# Nanobody replacements against a Tubby C 2 family protein

The target, a Tubby C 2 family protein: MSEFFIQEQQLSNVTRTLVKDEDGKSLFLLVGRWGTRGDALSLYTMSGELVASIRQTSFAFGSRFELYKGFEKVGVLRKILNLNADFYYIQHMHWTVLGDIKNHRYSIYQVNHKVMAMSKATLFSGDYFSLDVTNDEDAPLCICVAAVLDYWLYNKKKKQDHKPIIGWGTC

The starting nanobody, numbered sequentially along its chain: EVQLVESGGGLVQPGGSLTLSCAASGFTFPIILMAWYRQAPGKKRELVAFIVIVGTTYYMDSVKGRFTISRDNAKNSVYLQMNSLRAEDTAVYYCAAFEDGADDFSWGQGTLVTVSS

Co-folded model of the target and the binder:
């Protein structure tokens, strides 16, 4: 079980974010851009090896993201529509994002096992997201998921009111 | 094709109890989440409770402490135990299920719950 820290940064078409340990040592570099179909966030070791990525495959309402471990597709992140609470599910991996995603107090579960817990932290001179990961081998994908959720919430917060009505849902 | 069959609705007095059941069939993949929604006359359908395959639950504020959702994975069924019923709980209750890999919920036809003296 290890903690990983991601500093909140203003997102643009190009994103660079360091992932640090509790001592401030850089462990990974998160790189990417959003705004175009096929855009991705990619996670590299500090030596430049690709360890994980998450790729946007739809702009449409109910956005869809593909998750990769290295070059292998391992899952698909979907928002569960028609719920009053934020809820995300990762197909094929059976990962579920539960909790208060808006306020960065949420967890990822695989069936009955906690994979990761998200919270906020203040370290040194900055505000960070703290990812408490149960098994370190899951950290790269947890980091990618957390980054996408934070980016999506940030852009949604800036632009408009939240609307729970889904065009292809019930009624 | 996932099919959902609700049962257990009926007329009950205020303060009474009722258990709703929903059985799912026709699915190919595990059902990740099962939920109860309700729709009162003239109102929008609203989420009442859900339960994830891992057992995590959610309840809308107005039913917390009164309603309990549970599921039986062996029977592919979800239950809603409703206690301390109030007139404002009167609605058609719908079972909903989210199958792994699906794009949207599958819905039952609904079961009517009437809470009146």
């Amino acid at each position: 079980m290890s903690e990983f820290f991601i500093q909140e940064q203003q997102l643009s078409n190009v994103t660079r974010t360091l992932v640090k340990d509790e001592d401030g040592k850089s462990l990974f570099l998160l790189v990417g851009r959003w705004g175009t179909r096929g855009d991705a966030l990619s996670l590299y070791t500090m030596s430049g090896e690709l360890v994980a990525s998450i790729r946007q495959t739809s702009f449409a309402f109910g956005s869809r993201f593909e998750l990769y471990k290295g070059f292998e597709k391992v899952g698909v992140l979907r928002k569960i529509l028609n719920l009053n609470a934020d809820f995300y599910y990762i197909q094929h991996m059976h990962w579920t994002v539960l909790g208060d995603i808006k306020n960065h107090r949420y967890s990822i579960y695989q069936v009955n096992h906690k994979v990761m817990a998200m919270s906020k932290a203040t370290l040194f001179s900055g505000d960070y997201f703290s990812l408490d990961v149960t098994n370190d081998e899951d950290a790269p994908l947890c980091i990618c998921v957390a980054a996408v959720l934070d980016y999506w919430l940030y852009n949604k917060k800036k632009k408009q009111d939240h609307k729970p009505i889904i065009g292809w849902g019930t009624c | 094709e996932v099919q959902l069959v609700e049962s257990g609705g009926g007329l009950v007095q205020p303060g009474g109890s009722l258990t709703l059941s929903c059985a799912a069939s026709g699915f190919t993949f595990p059902i990740i989440l099962m939920a109860w929604y309700r729709q009162a006359p003239g109102k929008k359908r609203e989420l009442v409770a859900f339960i994830v395959i891992v057992g995590t639950t959610y309840y809308m504020d107005s039913v917390k402490g009164r309603f309990t959702i549970s599921r039986d994975n062996a029977k592919n069924s979800v239950y809603l135990q409703m206690n301390s019923l109030r007139a404002e709980d009167t609605a058609v209750y719908y079972c909903a299920a989210f199958e792994d890999g699906a794009d949207d919920f599958s819905w039952g036809q609904g079961t009517l719950v009437t809470v009146s003296s």

All structures and changes in binding described here are computed predictions rather than measurements.

## CDR3 and CDR1

Does Asp104→Ala in the binder's CDR3 hurt binding? No, predicted binding is essentially unchanged. The starting design has no reliable placement on the target, and Ala104 finds no lasting partner there. Removing this negative charge brings no evident benefit, so the start remains the running best.

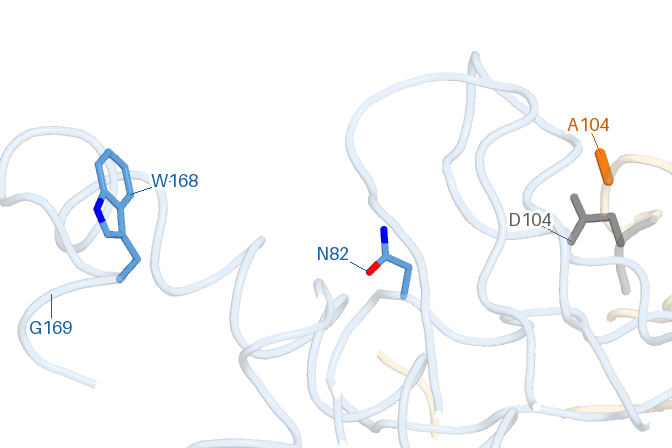
Asp104→Ala, with the old side chain in gray, the new one in orange, and target residues Asn82, Trp168 and Gly169 in blue. The close-ups each come from a single predicted structure, whose polar contacts are dashed; the text goes by what most predictions agree on, which may be fewer bonds.

Is the effect of Ile32→Leu in CDR1 on affinity positive, negative, or null? Positive, in the prediction. Where the start has no dependable contacts, Leu32 rests against the target's Tyr89 and Val111. Moving the side chain's branch away from the backbone may suit these hydrophobic neighbors better. This candidate becomes the running best.

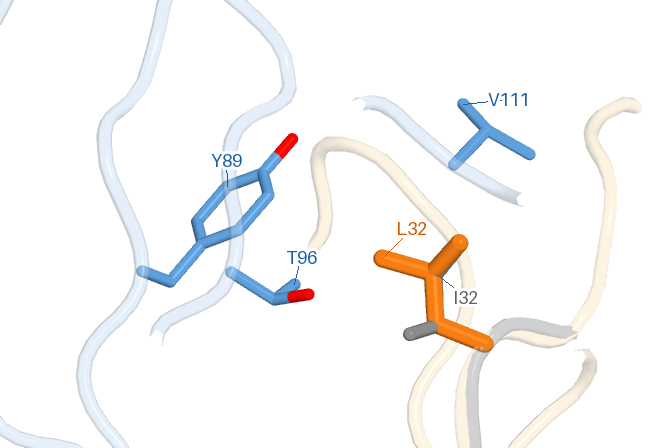
Ile32→Leu, with the old binder laid onto the new pose, near target Tyr89, Thr96 and Val111.

## CDR2 and CDR3 at the target's loops and strands

Is the interaction likely to be reinforced by Tyr58→Ser in CDR2 together with Asp100→Gln in CDR3? Yes, it is predicted to be greatly reinforced. Tyr58 lies against the target's Ala85, whereas the smaller Ser58 meets Leu83 and hydrogen-bonds to the backbone of Asn84 and Ala85. Gln100 still touches the target's His94 but lacks the aspartate's hydrogen bonds to Tyr89 and His94.

The binder's Leu33, Phe50 and Thr56 also gain contacts with target Leu81, Leu83 and Leu98, respectively, suggesting a closer fit. This candidate alone cannot apportion the credit, and both replacements enter the running best.

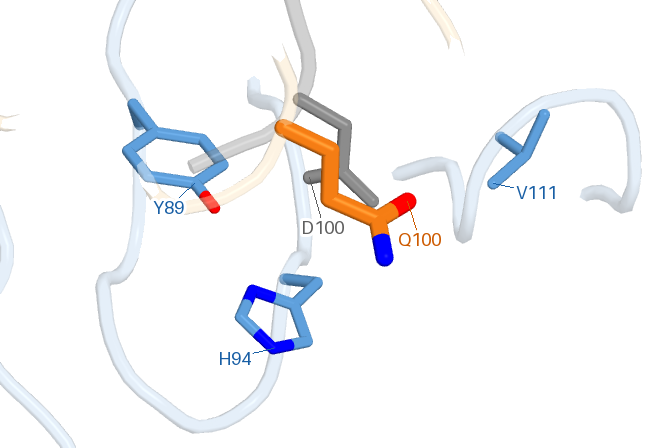
Asp100→Gln beside target Tyr89, His94 and Val111.

How would binding shift if the binder took on the reversal Gln100→Asp? It is predicted to stay about level. Aspartate keeps the contact with target His94 and restores the hydrogen bonds to Tyr89 and His94, perhaps offset by the cost of stripping water from its charge. This points to Ser58 as the source of the preceding gain. The running best keeps Gln100.

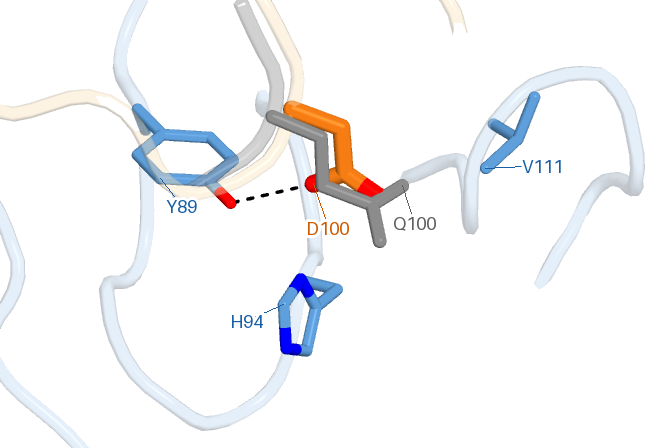
Gln100→Asp beside target Tyr89, His94 and Val111.

Which word fits binding after Phe50→Val in CDR2: stronger or weaker? Weaker, by a large predicted margin. The phenyl ring spans the target's Leu81, Leu83 and Ala85, while valine, probably too short, holds none of them. The binder's Thr56 also loses target Leu98, and Ser58 loses Leu83 and its hydrogen bond to Asn84. Phe50 stays.

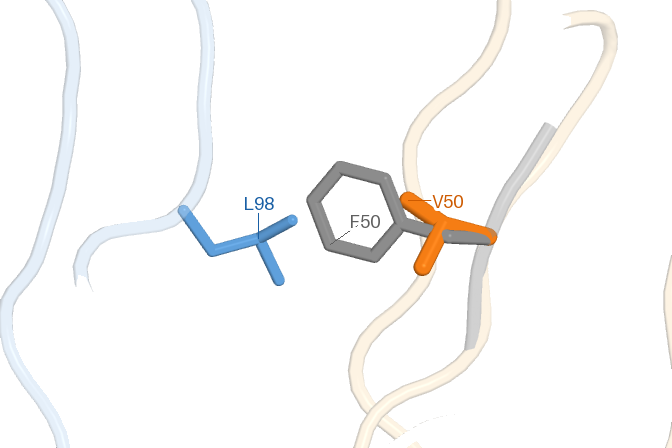
Phe50→Val, with the old binder laid onto the new pose, and target Leu98.

A quick check on Ser58→Ala: gain, loss, or wash? A predicted wash. Alanine gives up the hydrogen bonds to the target's Asn84 and Ala85 but nestles against Leu83 and Asn84. Small size therefore seems to matter more here than a hydroxyl group. Ser58 is retained.

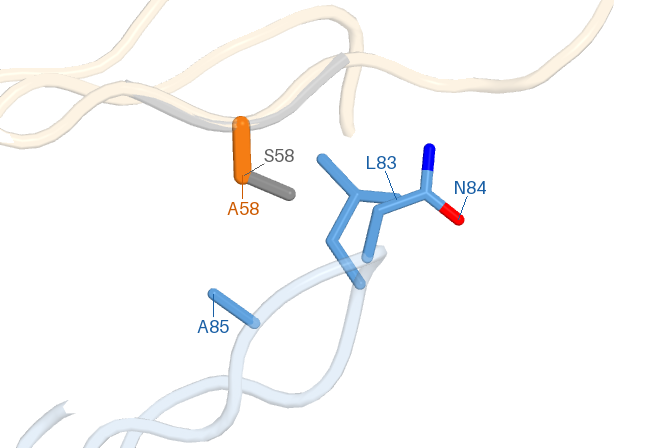
Ser58→Ala beside target Leu83, Asn84 and Ala85.

Does Ile53→Leu in CDR2 hurt binding? No, modelled binding is about the same. Both side chains touch Val111 in a target loop, which apparently accepts either shape of an equally large hydrophobic group. The running best keeps Ile53.

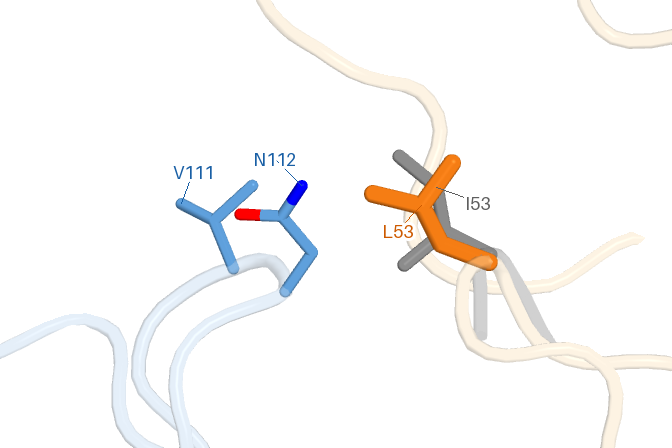
Ile53→Leu beside target Val111 and Asn112.

Is the effect of Phe50→Trp with Ile53→Leu positive, negative, or null? Strongly negative for predicted affinity. Trp50 keeps the target's Leu83 and Ala85 but trades Leu81 for Leu98, while Leu53 touches Asn112 as well as Val111. The binder's Thr56 and Ser58 lose their respective contacts with target Leu98 and Leu83. Since Leu53 alone is neutral, the likely cause is the larger ring crowding its neighbors. Neither replacement is kept.

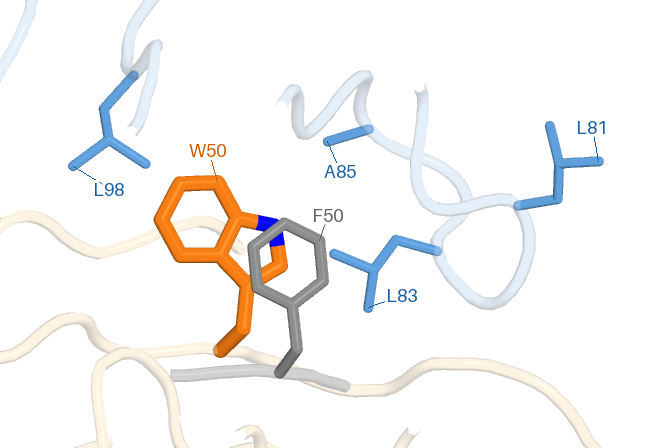
Phe50→Trp among target Leu81, Leu83, Ala85 and Leu98.

Is the interaction likely to be reinforced by Phe98→Leu and Gln100→Leu in CDR3? No, it is predicted to be severely undermined. In the running best, Phe98 lies against the target's Ile80 and Tyr89, and Gln100 against His94. This candidate cannot be placed reliably, so its contacts cannot show which replacement is responsible. Both are dropped.

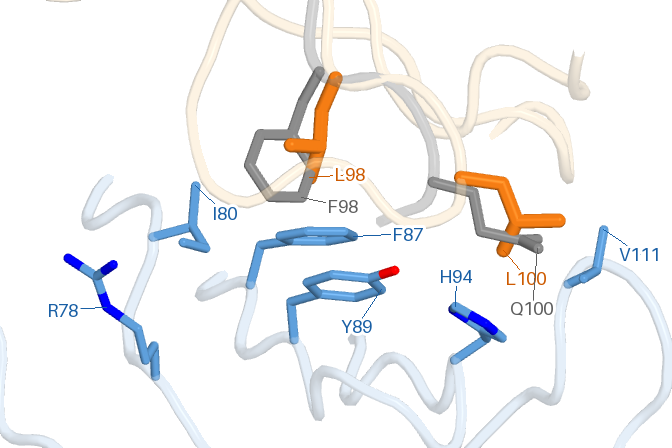
Phe98→Leu and Gln100→Leu with target Arg78, Ile80, Phe87, Tyr89, His94 and Val111.

How would binding shift with Ile53→Ala? It would be expected to weaken. Alanine touches the target's Asn112 instead of Val111, and the binder's Ser58 loses Leu83 and its hydrogen bond to Asn84. Given that leucine is tolerated, position 53 seems to need enough hydrophobic bulk to reach Val111. Ile53 stays.

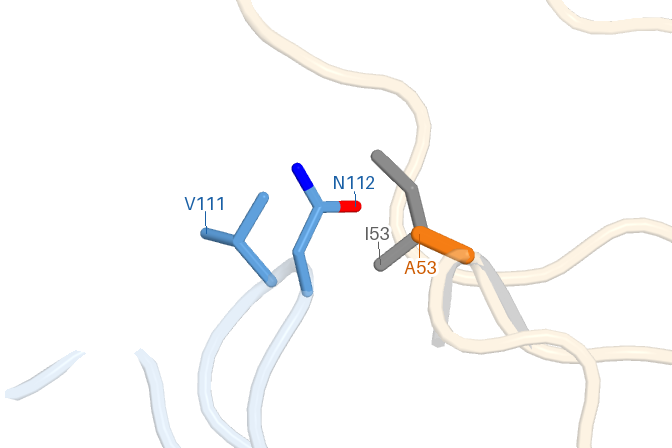
Ile53→Ala, with the old binder laid onto the new pose, near target Val111 and Asn112.

## Around the target's aromatic strand residues

Which describes binding after Leu32→Val in CDR1: stronger or weaker? Much weaker, as modelled. Leu32 leans on the target's Tyr89, whereas valine only grazes Thr96. The binder's Leu33, Phe50 and Val52 lose target Leu81, Leu83 and Phe87, respectively. Valine and the original isoleucine both branch next to the backbone, so leucine's shape probably matters, and it is kept.

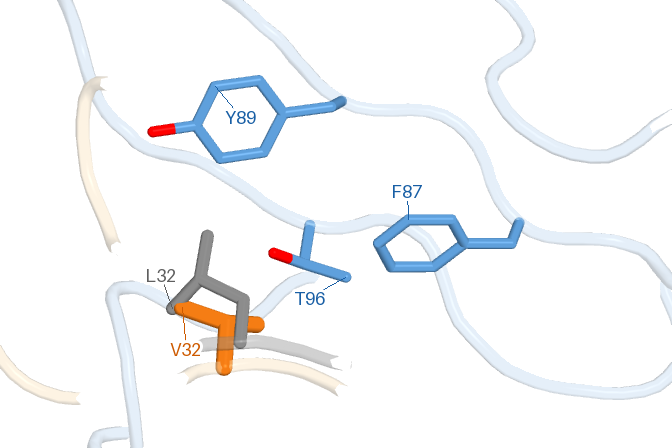
Leu32→Val near target Phe87, Tyr89 and Thr96.

A quick check on Phe98→Leu alone: gain, loss, or wash? A large predicted loss. Without the ring that meets the target's Ile80 and Tyr89, the binder again has no trustworthy placement. This replacement is enough to account for the earlier paired loss, and suggests that a flat aromatic surface is needed. Phe98 stays.

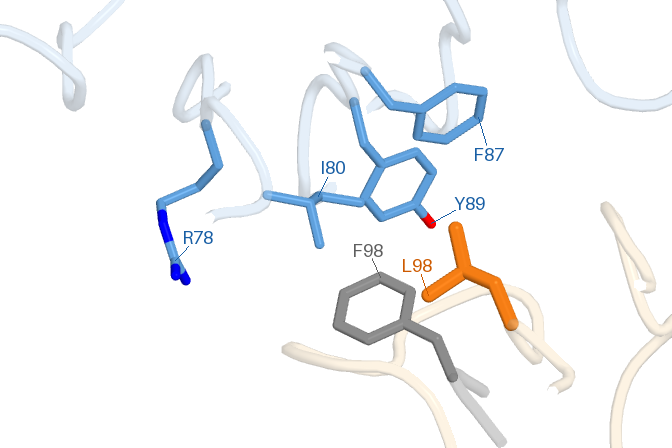
Phe98→Leu near target Arg78, Ile80, Phe87 and Tyr89.

Does Val54→Thr in CDR2, combined with Gln100→Asn in CDR3, hurt binding? Yes, predicted binding suffers greatly. Val54 normally touches the target's Tyr109 and Asn112, and Gln100 touches His94, but this candidate's position is too uncertain to assign contacts. Swapping a methyl for a hydroxyl beside Tyr109 could be costly, although neither replacement is tested alone. The running best is unchanged.

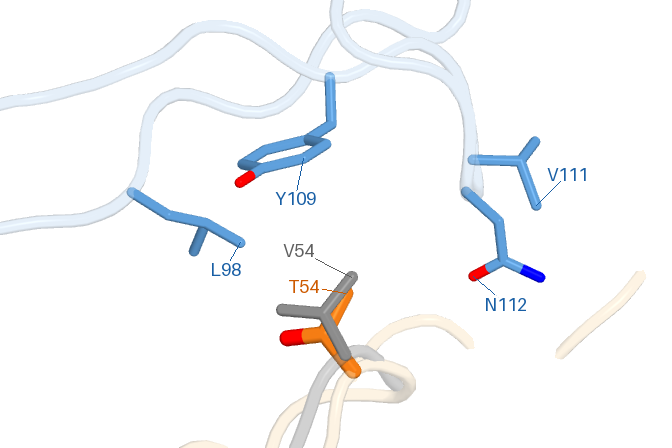
Val54→Thr near target Leu98, Tyr109, Val111 and Asn112.

Is the effect of Gly101→Gln in CDR3 positive, negative, or null? Sharply negative for computed affinity. The glycine backbone hydrogen-bonds to the target's Tyr89, while glutamine makes no persistent contact. The binder's Asp103 gains target Gln91, but Pro30, Phe50 and Thr56 lose Val111, Ala85 and Leu98, respectively. Adding a side chain may reshape the loop and shift the binder. Gly101 remains.

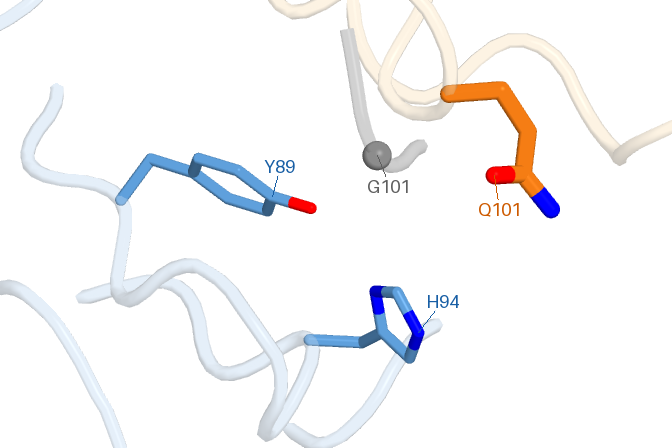
Gly101→Gln beside target Tyr89 and His94.

Is the interaction likely to be reinforced by Leu33→Val in CDR1? No, it is predicted to be undermined. Both residues touch the target's Leu81 and Phe87, so the contacts alone do not explain the decline. The shorter valine may fill the space less snugly. Leu33 is kept.

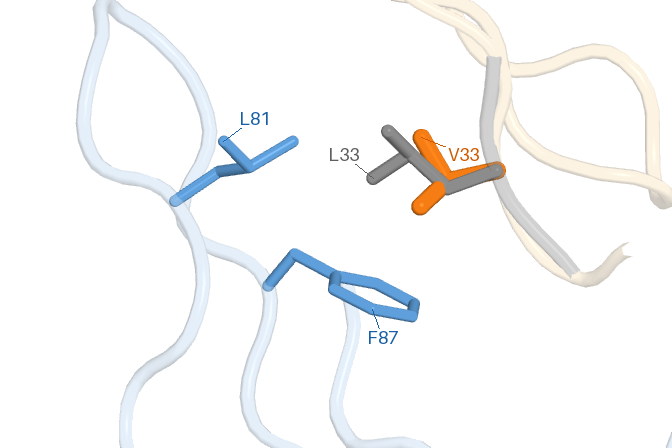
Leu33→Val beside target Leu81 and Phe87.

How would binding shift with Gly101→Ser? It would be expected to weaken greatly. Serine loses the backbone hydrogen bond to target Tyr89 and merely brushes His94, although the binder's Phe98 gains target Phe87. With both a small and a long side chain faring badly, the loop probably depends on glycine's compactness or backbone freedom. Gly101 stays.

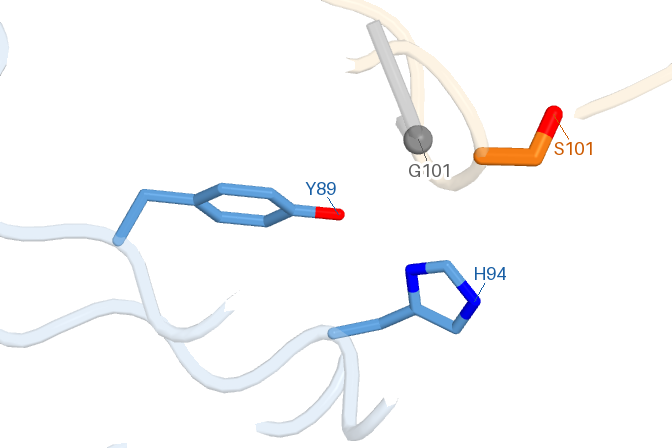
Gly101→Ser beside target Tyr89 and His94.

## Within CDR1

Which word fits binding after Phe29→Leu: stronger or weaker? Stronger, according to the prediction. Neither side chain has a stable contact with the target, but the binder's Phe50 now also reaches target Asn82. The benefit is presumably indirect, perhaps through the way CDR1 settles. This candidate becomes the running best.

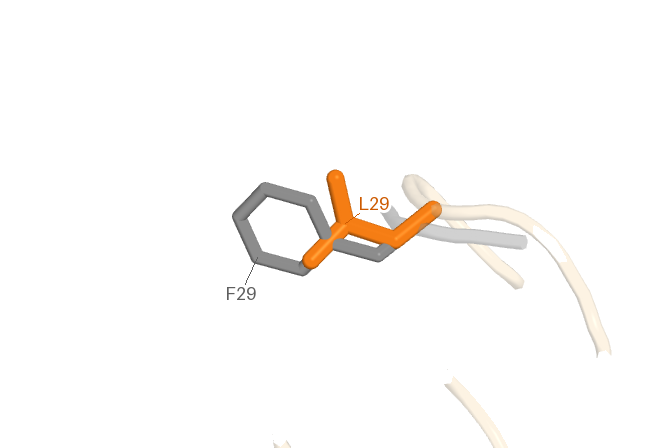
Phe29→Leu, with no target residue close enough to be drawn.

## What the target wants from a binder

The best design overall carries Phe29→Leu, Ile32→Leu, Tyr58→Ser and Asp100→Gln. It has a confidently modelled interface and is predicted to bind far better than the start.

Its sequence: EVQLVESGGGLVQPGGSLTLSCAASGFTLPILLMAWYRQAPGKKRELVAFIVIVGTTSYMDSVKGRFTISRDNAKNSVYLQMNSLRAEDTAVYYCAAFEQGADDFSWGQGTLVTVSS

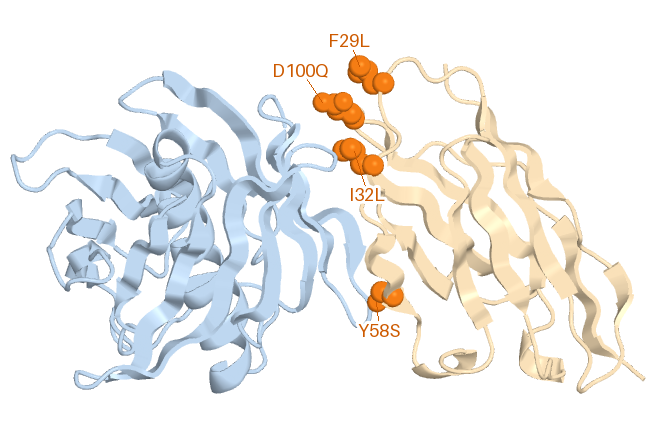
The whole complex, with the target in pale blue, the binder in pale orange and the side chains that differ from the start as orange spheres.

The predictions favor hydrophobic side chains of closely matched size. Phenylalanine suits binder position 50, over the target's Leu81 to Ala85, and position 98, against Ile80 and Tyr89. Leucine suits position 32, against target Tyr89 and Val111, and position 33, against Leu81 and Phe87. Position 53 takes isoleucine or leucine beside target Val111, while the case for valine at 54 is less certain.

Around these contacts, the predictions favor serine or alanine at 58, glycine at 101 and leucine at 29, with either glutamine or aspartate at 100. They argue against valine at 32, 33 or 50, tryptophan at 50, alanine at 53, tyrosine at 58, leucine at 98, and adding a side chain at 101.